# Side-chain replacements in a minibinder against an outer membrane efflux protein

A glutamine interrupts a largely hydrophobic helical strip on the target, an outer membrane efflux protein from Desulfobacterales. The sequence shown may be one domain of that protein. The binder is a 92-residue minibinder that meets the strip with its second and third helices and the loop between them.

Target sequence: MWIFDTFFSRKQVLIPISQSHRSLNRQVCGETKQAFFNAKSSWERIPVAKAAVGQAGESLRIVKNRYDRGLFTITDLLDAEVAVQQSMMNHLKSLHDYKAAATRLSLAAGSMDKI

Starting binder: DELAEEMRELARMAAEIEERVEKAVEEGDEEELKSSLEDLLKASKKQLKLIKKLAEEGDPDELAPVIHYVEAFSEIKREIARLAQKRLKRKQ

Predicted complex (target, then binder):
């Protein structure tokens, strides 16, 4: 009975395993769909973030020129520099987020293929 | 790695510069305020070059080791800008 309980704790797990098998398949399908949405969203943010870097960089160039001519203050220059640095960080983050999302999607799709 | 160490050192320098700016503003030391801001701009140019290099040539996976230091530096620059602007308003 106790040995049987150990093995039929596994057999009782088989009844949940049969139900868990269906739940696992549904869970893997849901996870793959979520991974698709995350990868797509991440991909779409990259060009937006890159364009923001270009805009901030052009603004910094203009502000720096006016600062050098005494027309803008050090505060104006520092604000423009922070905007450039923040935009560059957002762009780098968007590249990193996409790579992570693409990896998660690849793993999720591989799990679907093996089921 | 080497890039993360460079970014960490720049963030440290920025934090030290922020303390100098705070003291200069409190004491009304215009020469030290100018000197501190010039040192910040030099450190900021170095950081921008490193970030640009990472964005153009680097592996996005290298971002994780440096992200904390770059964010800290940017926060310090925002605080220094507030301190400098606050000083200008008091003079007006």
């Amino acid at each position: 009975m106790w040995i049987f309980d150990t093995f039929f704790s596994r057999k009782q797990v088989l009844i949940p395993i049969s139900q868990s098998h269906r739940s696992l398949n549904r869970q893997v399908c849901g996870e793959t769909k979520q991974a698709f949405f995350n990868a797509k969203s991440s991909w779409e943010r990259i060009p937006v973030a890159k364009a923001a870097v270009g805009q901030a960089g052009e603004s910094l160039r203009i502000v720096k020129n006016r600062y050098d001519r005494g027309l803008f203050t050090i505060t104006d220059l520092l604000d423009a520099e922070v905007a450039v640095q923040q935009s560059m960080m957002n762009h780098l983050k968007s590249l990193h987020d996409y790579k992570a999302a693409a990896t998660r999607l690849s793993l999720a799709a591989g799990s679907m293929d093996k089921i | 790695d080497e890039l993360a160490e460079e970014m960490r050192e720049l963030a440290r320098m920025a934090a030290e510069i922020e303390e100098r700016v705070e003291k200069a503003v409190e004491e009304g030391d215009e020469e030290e305020l100018k000197s501190s801001l010039e040192d910040l701009l030099k450190a900021s140019k170095k950081q921008l070059k490193l970030i640009k290099k990472l964005a153009e040539e680097g592996d996005p996976d290298e971002l994780a080791p440096v992200i904390h230091y770059v964010e800290a530096f940017s926060e310090i620059k925002r605080e220094i800008a507030r301190l400098a602007q606050k000083r200008l308003k008091r003079k007006q």

All structures and binding outcomes here are computational predictions rather than measurements. Each trial modifies the parent, the best design so far, which is superseded only by a better variant. Target residues, including the central glutamine, target Gln85, are labelled as such; all others belong to the binder.

## Trial 1: Val70 to Phe

Relative to the parent, Val70 to Phe makes the predicted interaction weaker. Val70, on helix 3, packs against target Met89, whereas the variant has no reliable binding pose. An aromatic ring may be too bulky here.

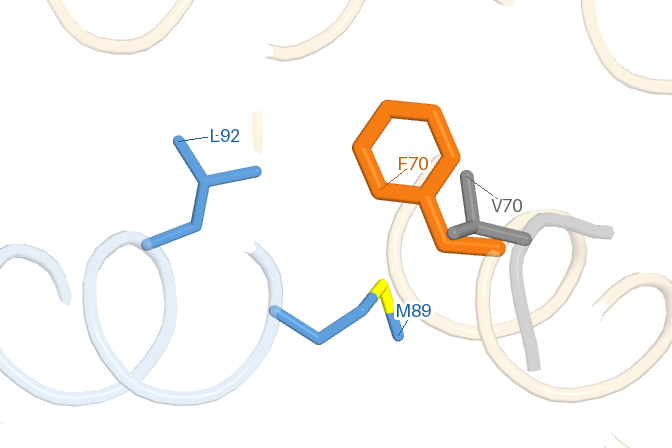
Val70 to Phe near target Met89 and Leu92, with the old side chain gray, the new one orange and target residues blue. In every panel, a dashed line is a polar contact in that particular model; a bond that most other predictions lack is treated as absent in the text.

## Trial 2: Leu41 to Ala, Pro60 to Ala

Leu41 to Ala with Pro60 to Ala seems, in the prediction, to disfavor complex formation. Leu41 on helix 2 rests on target Leu77, and Pro60 in the loop on target Leu95. The variant cannot be placed confidently, perhaps because alanine offers less hydrophobic surface at both ends of the interface.

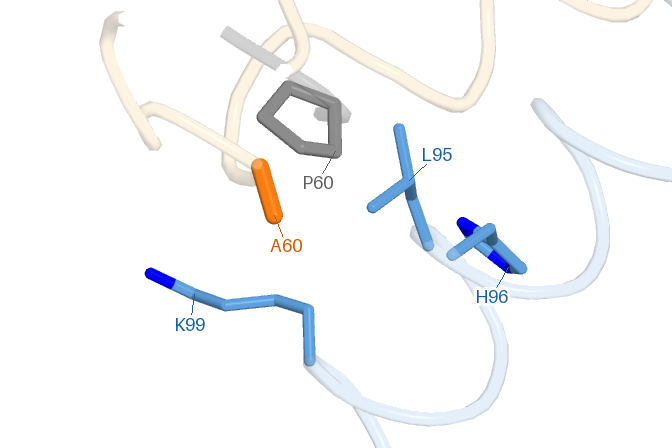
Pro60 to Ala near target Leu95, His96 and Lys99.

## Trial 3: Leu40 to Val, Pro60 to Ala, Phe73 to Tyr, Arg78 to Phe

The variant combining Leu40 to Val, Pro60 to Ala, Phe73 to Tyr and Arg78 to Phe loses much predicted affinity. No dependable pose emerges. Leu40, Phe73 and Arg78 only graze the target in the parent. Pro60 is lost again, but its share cannot be separated from theirs.

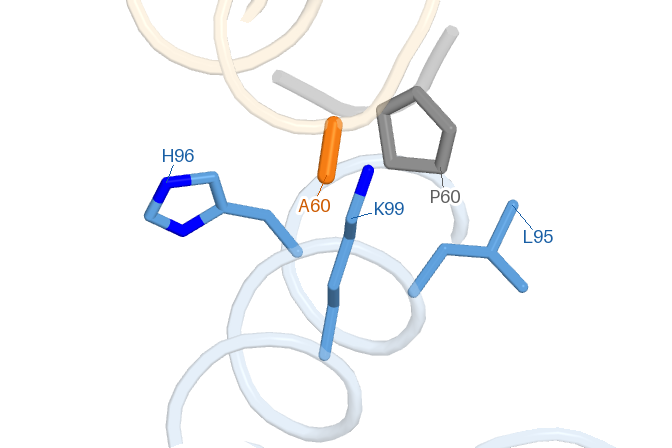
Pro60 to Ala near target Leu95, His96 and Lys99, with the variant laid onto the parent's pose.

## Trial 4: Ile51 to Gln, Ala55 to Ile

Together, Ile51 to Gln and Ala55 to Ile make the predicted interaction stronger. On helix 2, position 51 keeps target Met88 but gives up target Leu92. The larger Ile55 covers both, where alanine reached only the leucine, and plausibly compensates. Ala81 also settles against target Thr75 and Leu78, with a backbone hydrogen bond to the threonine. Both replacements are carried forward.

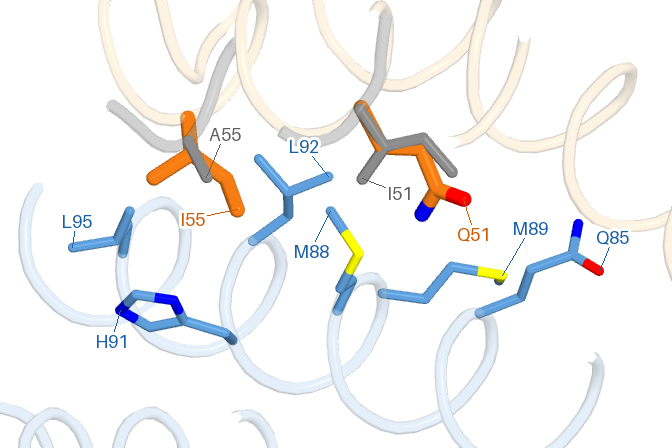
Ile51 to Gln and Ala55 to Ile near target Met88 and Leu92.

## Trial 5: Leu41 to Met

Leu41 to Met appears to disfavor formation of the modelled complex. Both side chains pack against target Ile74 and Leu77, so the contacts do not explain the difference. Branched leucine may fit more snugly than flexible methionine.

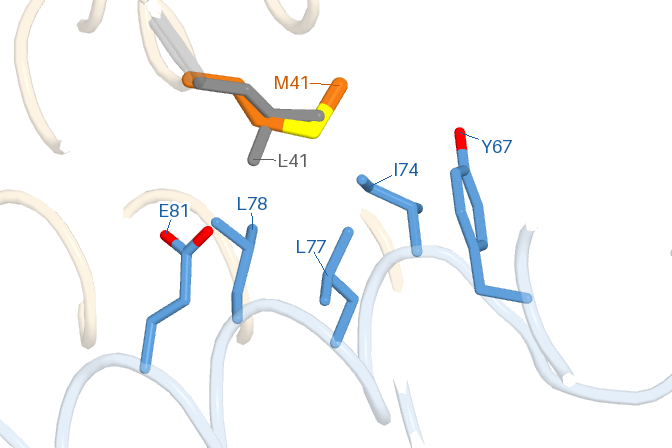
Leu41 to Met near target Ile74, Leu77 and Leu78.

## Trial 6: Leu40 to Phe, Gln47 to Arg

The variant with Leu40 to Phe and Gln47 to Arg loses a great deal of predicted affinity. In the parent's helix 2, Leu40 packs against target Leu78 and Gln47 hydrogen-bonds to target Gln85. The variant's placement is uncertain, and either larger side chain could be crowding the interface.

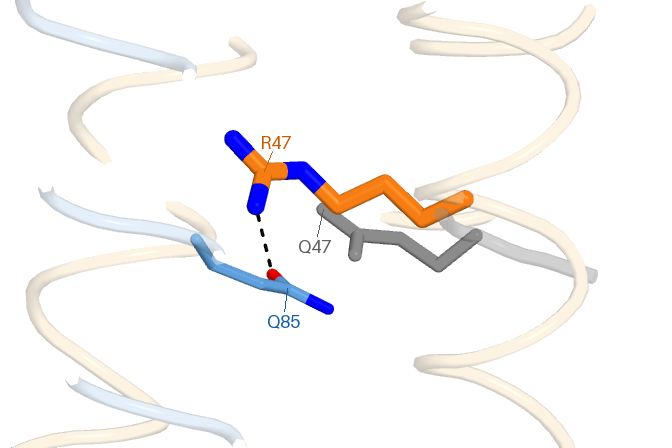
Gln47 to Arg beside target Gln85.

## Trial 7: Leu48 to Ala

Leu48 to Ala makes the predicted interaction much weaker. Leu48 lies against target Gln85 from the middle of helix 2, and truncating it leaves no trustworthy pose. This suggests that the position needs nonpolar bulk.

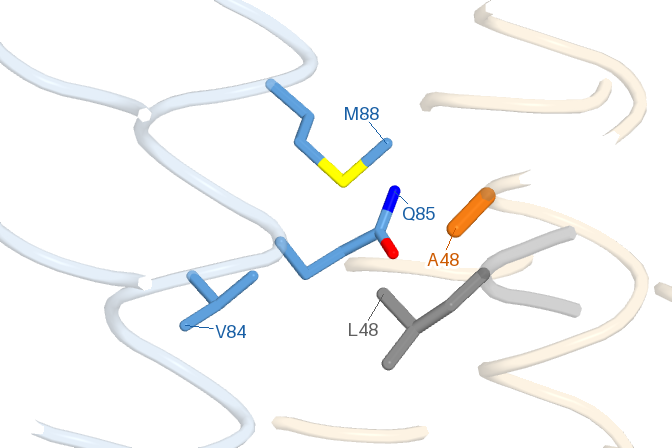
Leu48 to Ala near target Val84, Gln85 and Met88.

## Trial 8: Ser74 to Asn, Arg78 to Met

Ser74 to Asn with Arg78 to Met seems to disfavor the predicted complex. On helix 3, Met78 preserves the packing on target Val82, but Asn74 lacks the serine's hydrogen bond to target Gln85. Lys77 also loses its salt bridge to target Glu81 and its hydrogen bond to target Gln85. New contacts from Ser44 and Leu48 apparently do not offset these polar losses.

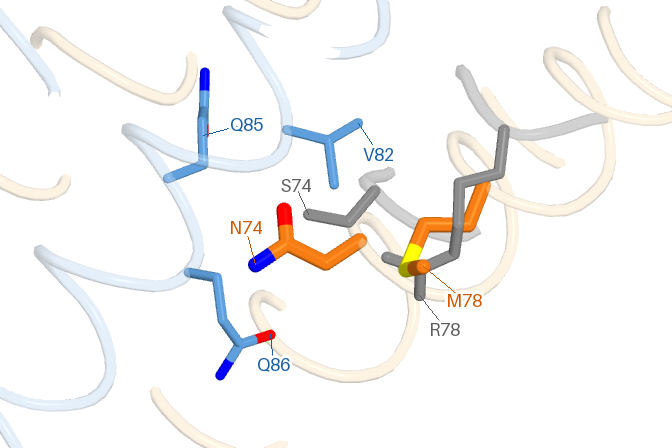
Ser74 to Asn and Arg78 to Met near target Val82, Gln85 and Gln86.

## Trial 9: Leu40 to Ser, Glu71 to Ala

The variant with Leu40 to Ser and Glu71 to Ala loses substantial predicted affinity. In the parent, Leu40 covers target Leu78, while Glu71 on helix 3 lies against target Met89 and forms a salt bridge with target Lys93. The shorter side chains probably cannot supply these contacts, and no convincing pose is found.

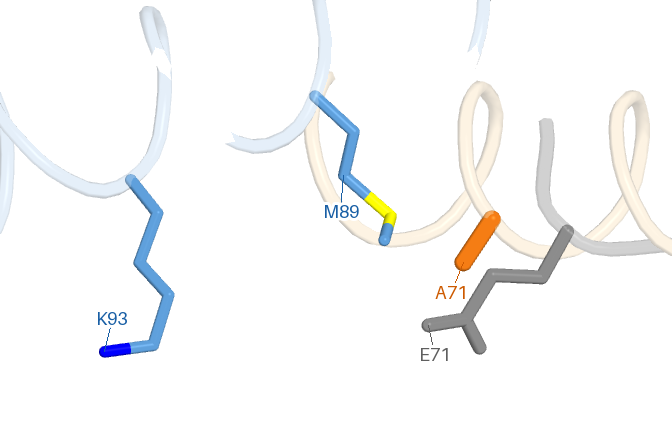
Glu71 to Ala near target Met89 and Lys93.

## Trial 10: Leu48 to Met

Leu48 to Met makes the predicted interaction stronger. Leucine packs against target Gln85, while methionine also reaches target Leu60, Glu81 and Val84. Its longer, flexible chain seems to fill available space, consistent with the cost of alanine here. Met48 is carried forward.

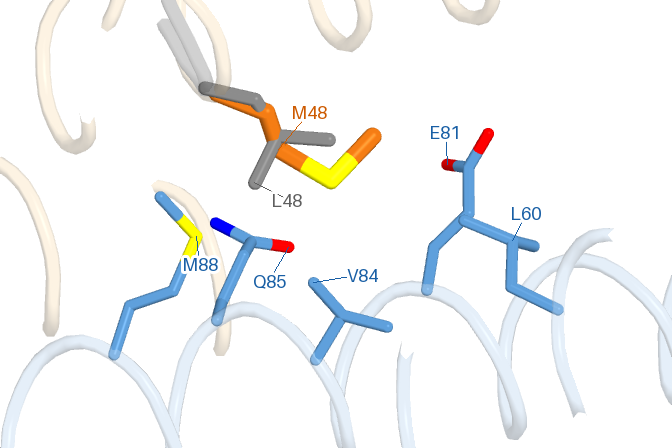
Leu48 to Met among target Leu60, Glu81, Val84 and Gln85.

## Trial 11: Lys45 to Glu, Gln85 to Arg

Lys45 to Glu with the binder's Gln85 to Arg seems to disfavor complex formation in the model. Glu45 just brushes target Lys64, where lysine had no steady contact. Arg85 turns a marginal contact with target Thr75 into packing and adds a salt bridge to target Asp79. However, Ala81 loses its backbone hydrogen bond to that threonine, which may outweigh an exposed charge pair.

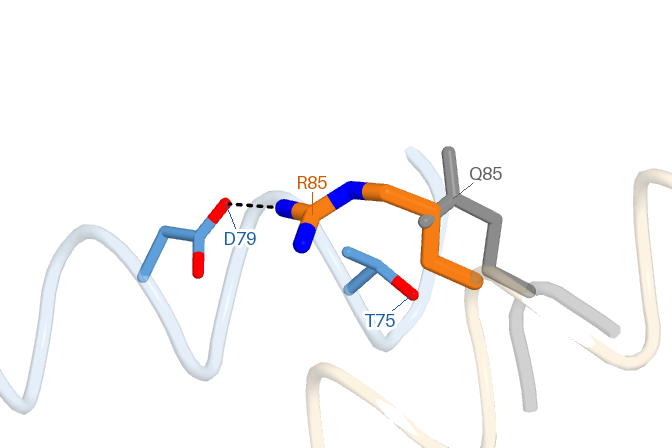
Binder Gln85 to Arg near target Thr75 and Asp79.

## Trial 12: Gln51 to Thr, Leu63 to Asp, Ile80 to Met, Ala81 to Ile

The variant combining Gln51 to Thr, Leu63 to Asp, Ile80 to Met and Ala81 to Ile gains a great deal of predicted affinity. Thr51 stays on target Met88 and hydrogen-bonds to target Gln85, whose backbone the glutamine had engaged. On helix 3, position 63 releases target Leu92 and His96, position 80 releases target Leu78, and position 81 keeps that leucine but leaves target Thr75.

Leu37 and Leu41 now reach target Leu78, and Glu38 reaches target Ile74, although Gln47, Met48 and Pro60 each lose a contact. Helix 2 may be better seated, but this trial cannot credit any one replacement. All four are carried forward.

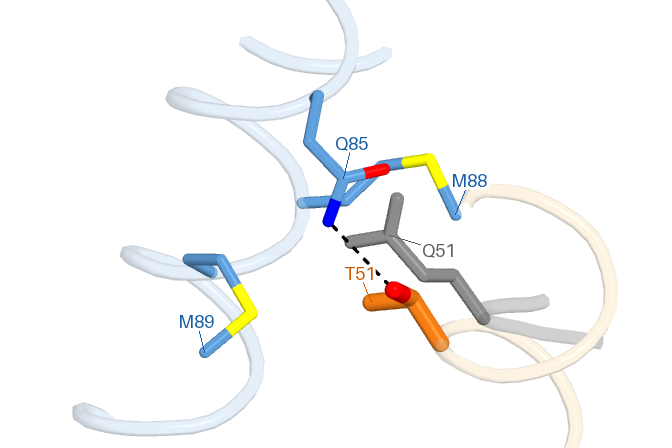
Gln51 to Thr near target Gln85, Met88 and Met89.

## Trial 13: Leu41 to Met, Ser44 to Pro, Ile67 to Met, Arg90 to Lys

Together, Leu41 to Met, Ser44 to Pro, Ile67 to Met and Arg90 to Lys make the predicted interaction much weaker. The pose becomes unreliable. Proline cannot reproduce the hydrogen bond from Ser44 to target Glu81 and may distort helix 2. The methionines could also contribute, by disturbing packing on target Ile74, Leu77 and Leu78 (position 41) or target Leu92 (position 67). Arg90 has no steady target contact.

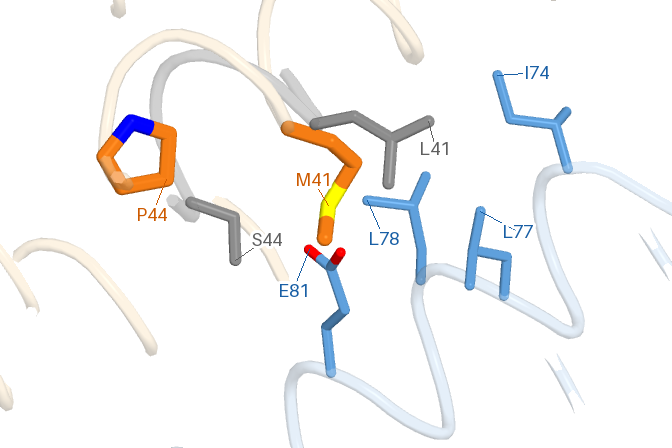
Leu41 to Met and Ser44 to Pro near target Ile74, Leu77, Leu78 and Glu81, with the variant laid onto the parent's pose.

## Trial 14: Thr51 to Gln

Thr51 to Gln seems to strongly disfavor the predicted complex. Glutamine keeps target Met88 but loses the hydrogen bond to target Gln85, which Ser74 and Lys77 engage instead. This reversal isolates position 51 and suggests that a compact hydroxyl-bearing side chain suits it in this parent.

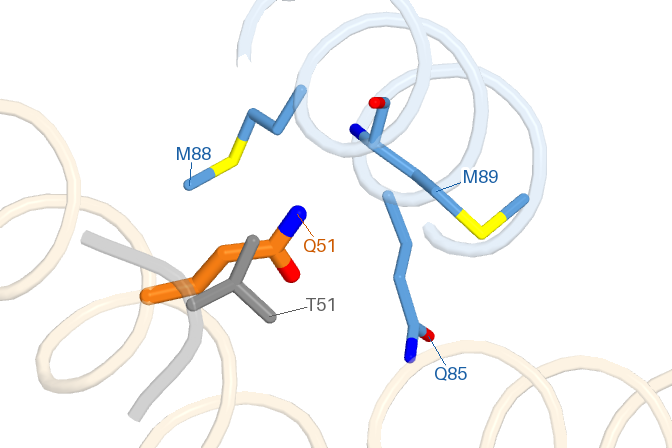
Thr51 to Gln near target Gln85, Met88 and Met89.

## Trial 15: Gln47 to Glu, Ala84 to Asn

The variant with Gln47 to Glu and Ala84 to Asn loses much predicted affinity. Position 47 still packs against target Gln85, and Asn84 hydrogen-bonds to target Thr75, which alanine scarcely reached. Amid other gains, Leu37 leaves target Leu78, Glu71 leaves target Met89, and binder Gln85 loses its hydrogen bond to target Asp79. These losses, or the cost of partly burying a carboxylate, may be responsible.

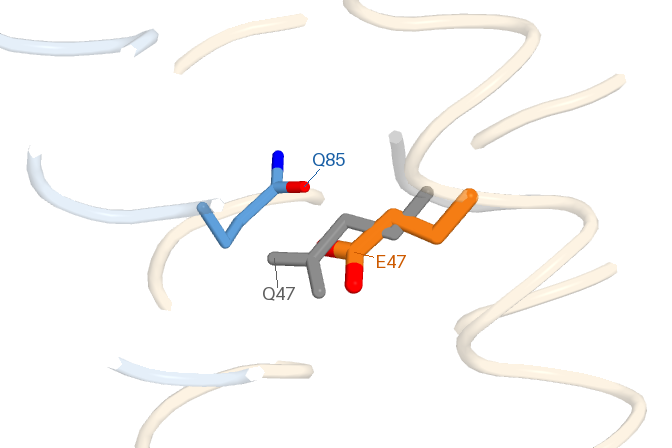
Gln47 to Glu beside target Gln85.

## Trial 16: Ser74 to Lys

Ser74 to Lys makes the predicted interaction much weaker. Serine only skims target Gln85 in this parent, whereas lysine packs against target Gln85 and Gln86 and hydrogen-bonds to the latter. Gln47 meanwhile loses target Gln85. As with asparagine earlier, a larger side chain may disturb the arrangement around this glutamine.

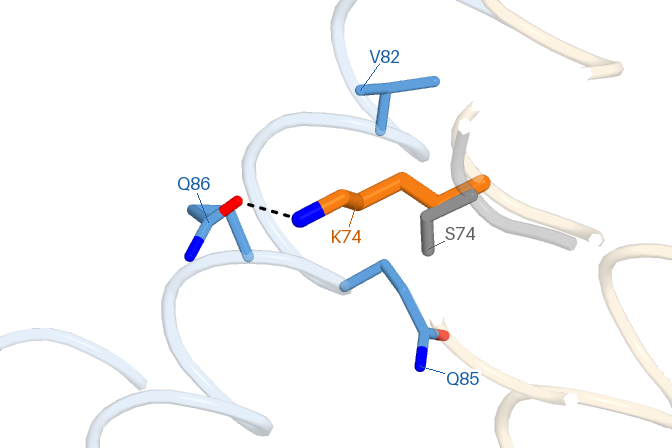
Ser74 to Lys near target Val82, Gln85 and Gln86.

## Trial 17: Glu38 to Arg, Glu71 to Leu

Glu38 to Arg with Glu71 to Leu seems to leave predicted complex formation essentially unaffected. Position 38 still packs against target Ile74, and position 71 against target Met89. These contacts probably depend more on aliphatic carbons than on charge. The parent is retained.

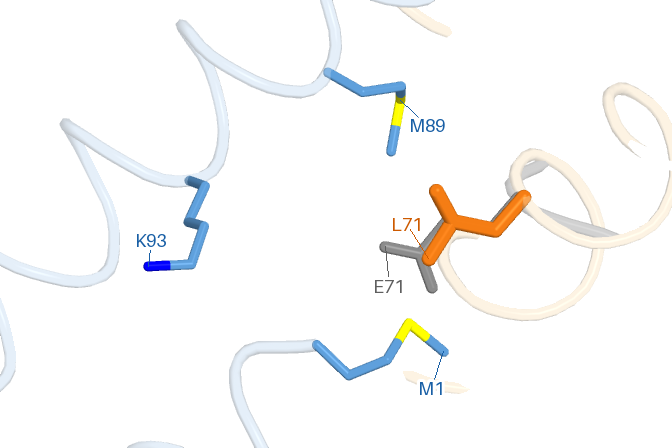
Glu71 to Leu near target Met89 and Lys93.

## Trial 18: Lys52 to Met, Leu54 to Val, Ile55 to Asn, Asp59 to Trp

The variant combining Lys52 to Met, Leu54 to Val, Ile55 to Asn and Asp59 to Trp loses substantial predicted affinity. Position 52 remains marginal, and positions 54 and 55 both lose target Leu92. Trp59 trades the loop's salt bridge to target Lys99 for packing on target Met88, Met89 and Leu92. The pose shifts, and despite some new contacts, Leu37 and Leu40 leave target Leu78 and Glu38 leaves target Ile74. One end of the interface seems to be rebuilt at the expense of the other.

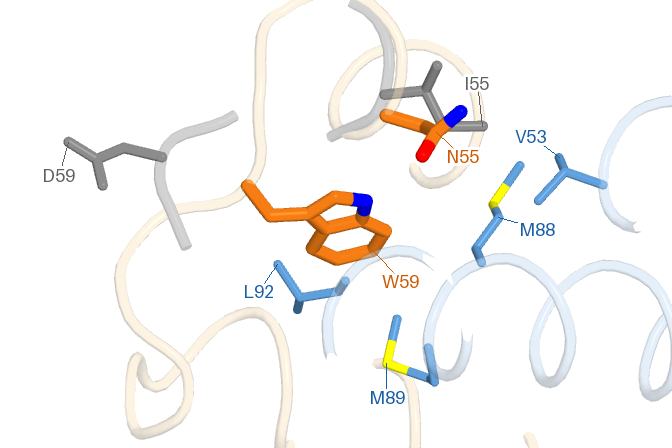
Ile55 to Asn and Asp59 to Trp near target Met88, Met89 and Leu92, with the parent laid onto the new pose.

## Final design

The best design comes from trial 12 and carries Met48, Thr51, Ile55, Asp63, Met80 and Ile81. It is predicted to bind far better than the starting design, with a confidently modelled interface.

Final binder: DELAEEMRELARMAAEIEERVEKAVEEGDEEELKSSLEDLLKASKKQMKLTKKLIEEGDPDEDAPVIHYVEAFSEIKREMIRLAQKRLKRKQ

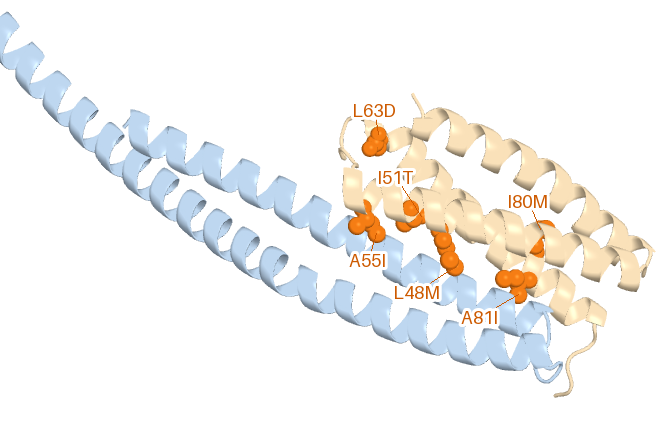
The final complex, with the target pale blue, the binder pale orange and side chains that differ from the start as orange spheres.

## What the target asks of a binder

The predictions favor aliphatic cover at both ends of the strip. Leu37, Leu40, Leu41 and Ile81 enclose the patch formed by target Ile74, Leu77 and Leu78. Leu54, Ile55, Ile67 and Val70 cover target Met88, Met89 and Leu92, while Pro60 and the Asp59 salt bridge hold the loop against target Lys99.

At the centre, they favor a long nonpolar methionine at 48 and compact, neutral polar residues around it: Thr51 bonded to target Gln85, Ser44 bonded to target Glu81, and the original Gln47 and Ser74. Positions 38 and 71 appear tolerant of charge changes when packing is preserved.

Replacements that the predictions advise avoiding include alanine at 48, methionine at 41, phenylalanine at 70, lysine at 74 and, in the final background, glutamine at 51. Changes at 40, 47 and 60 and proline at 44 also accompany predicted losses, though only in combinations. An added hydrogen bond or salt bridge is not expected to help if it displaces existing contacts.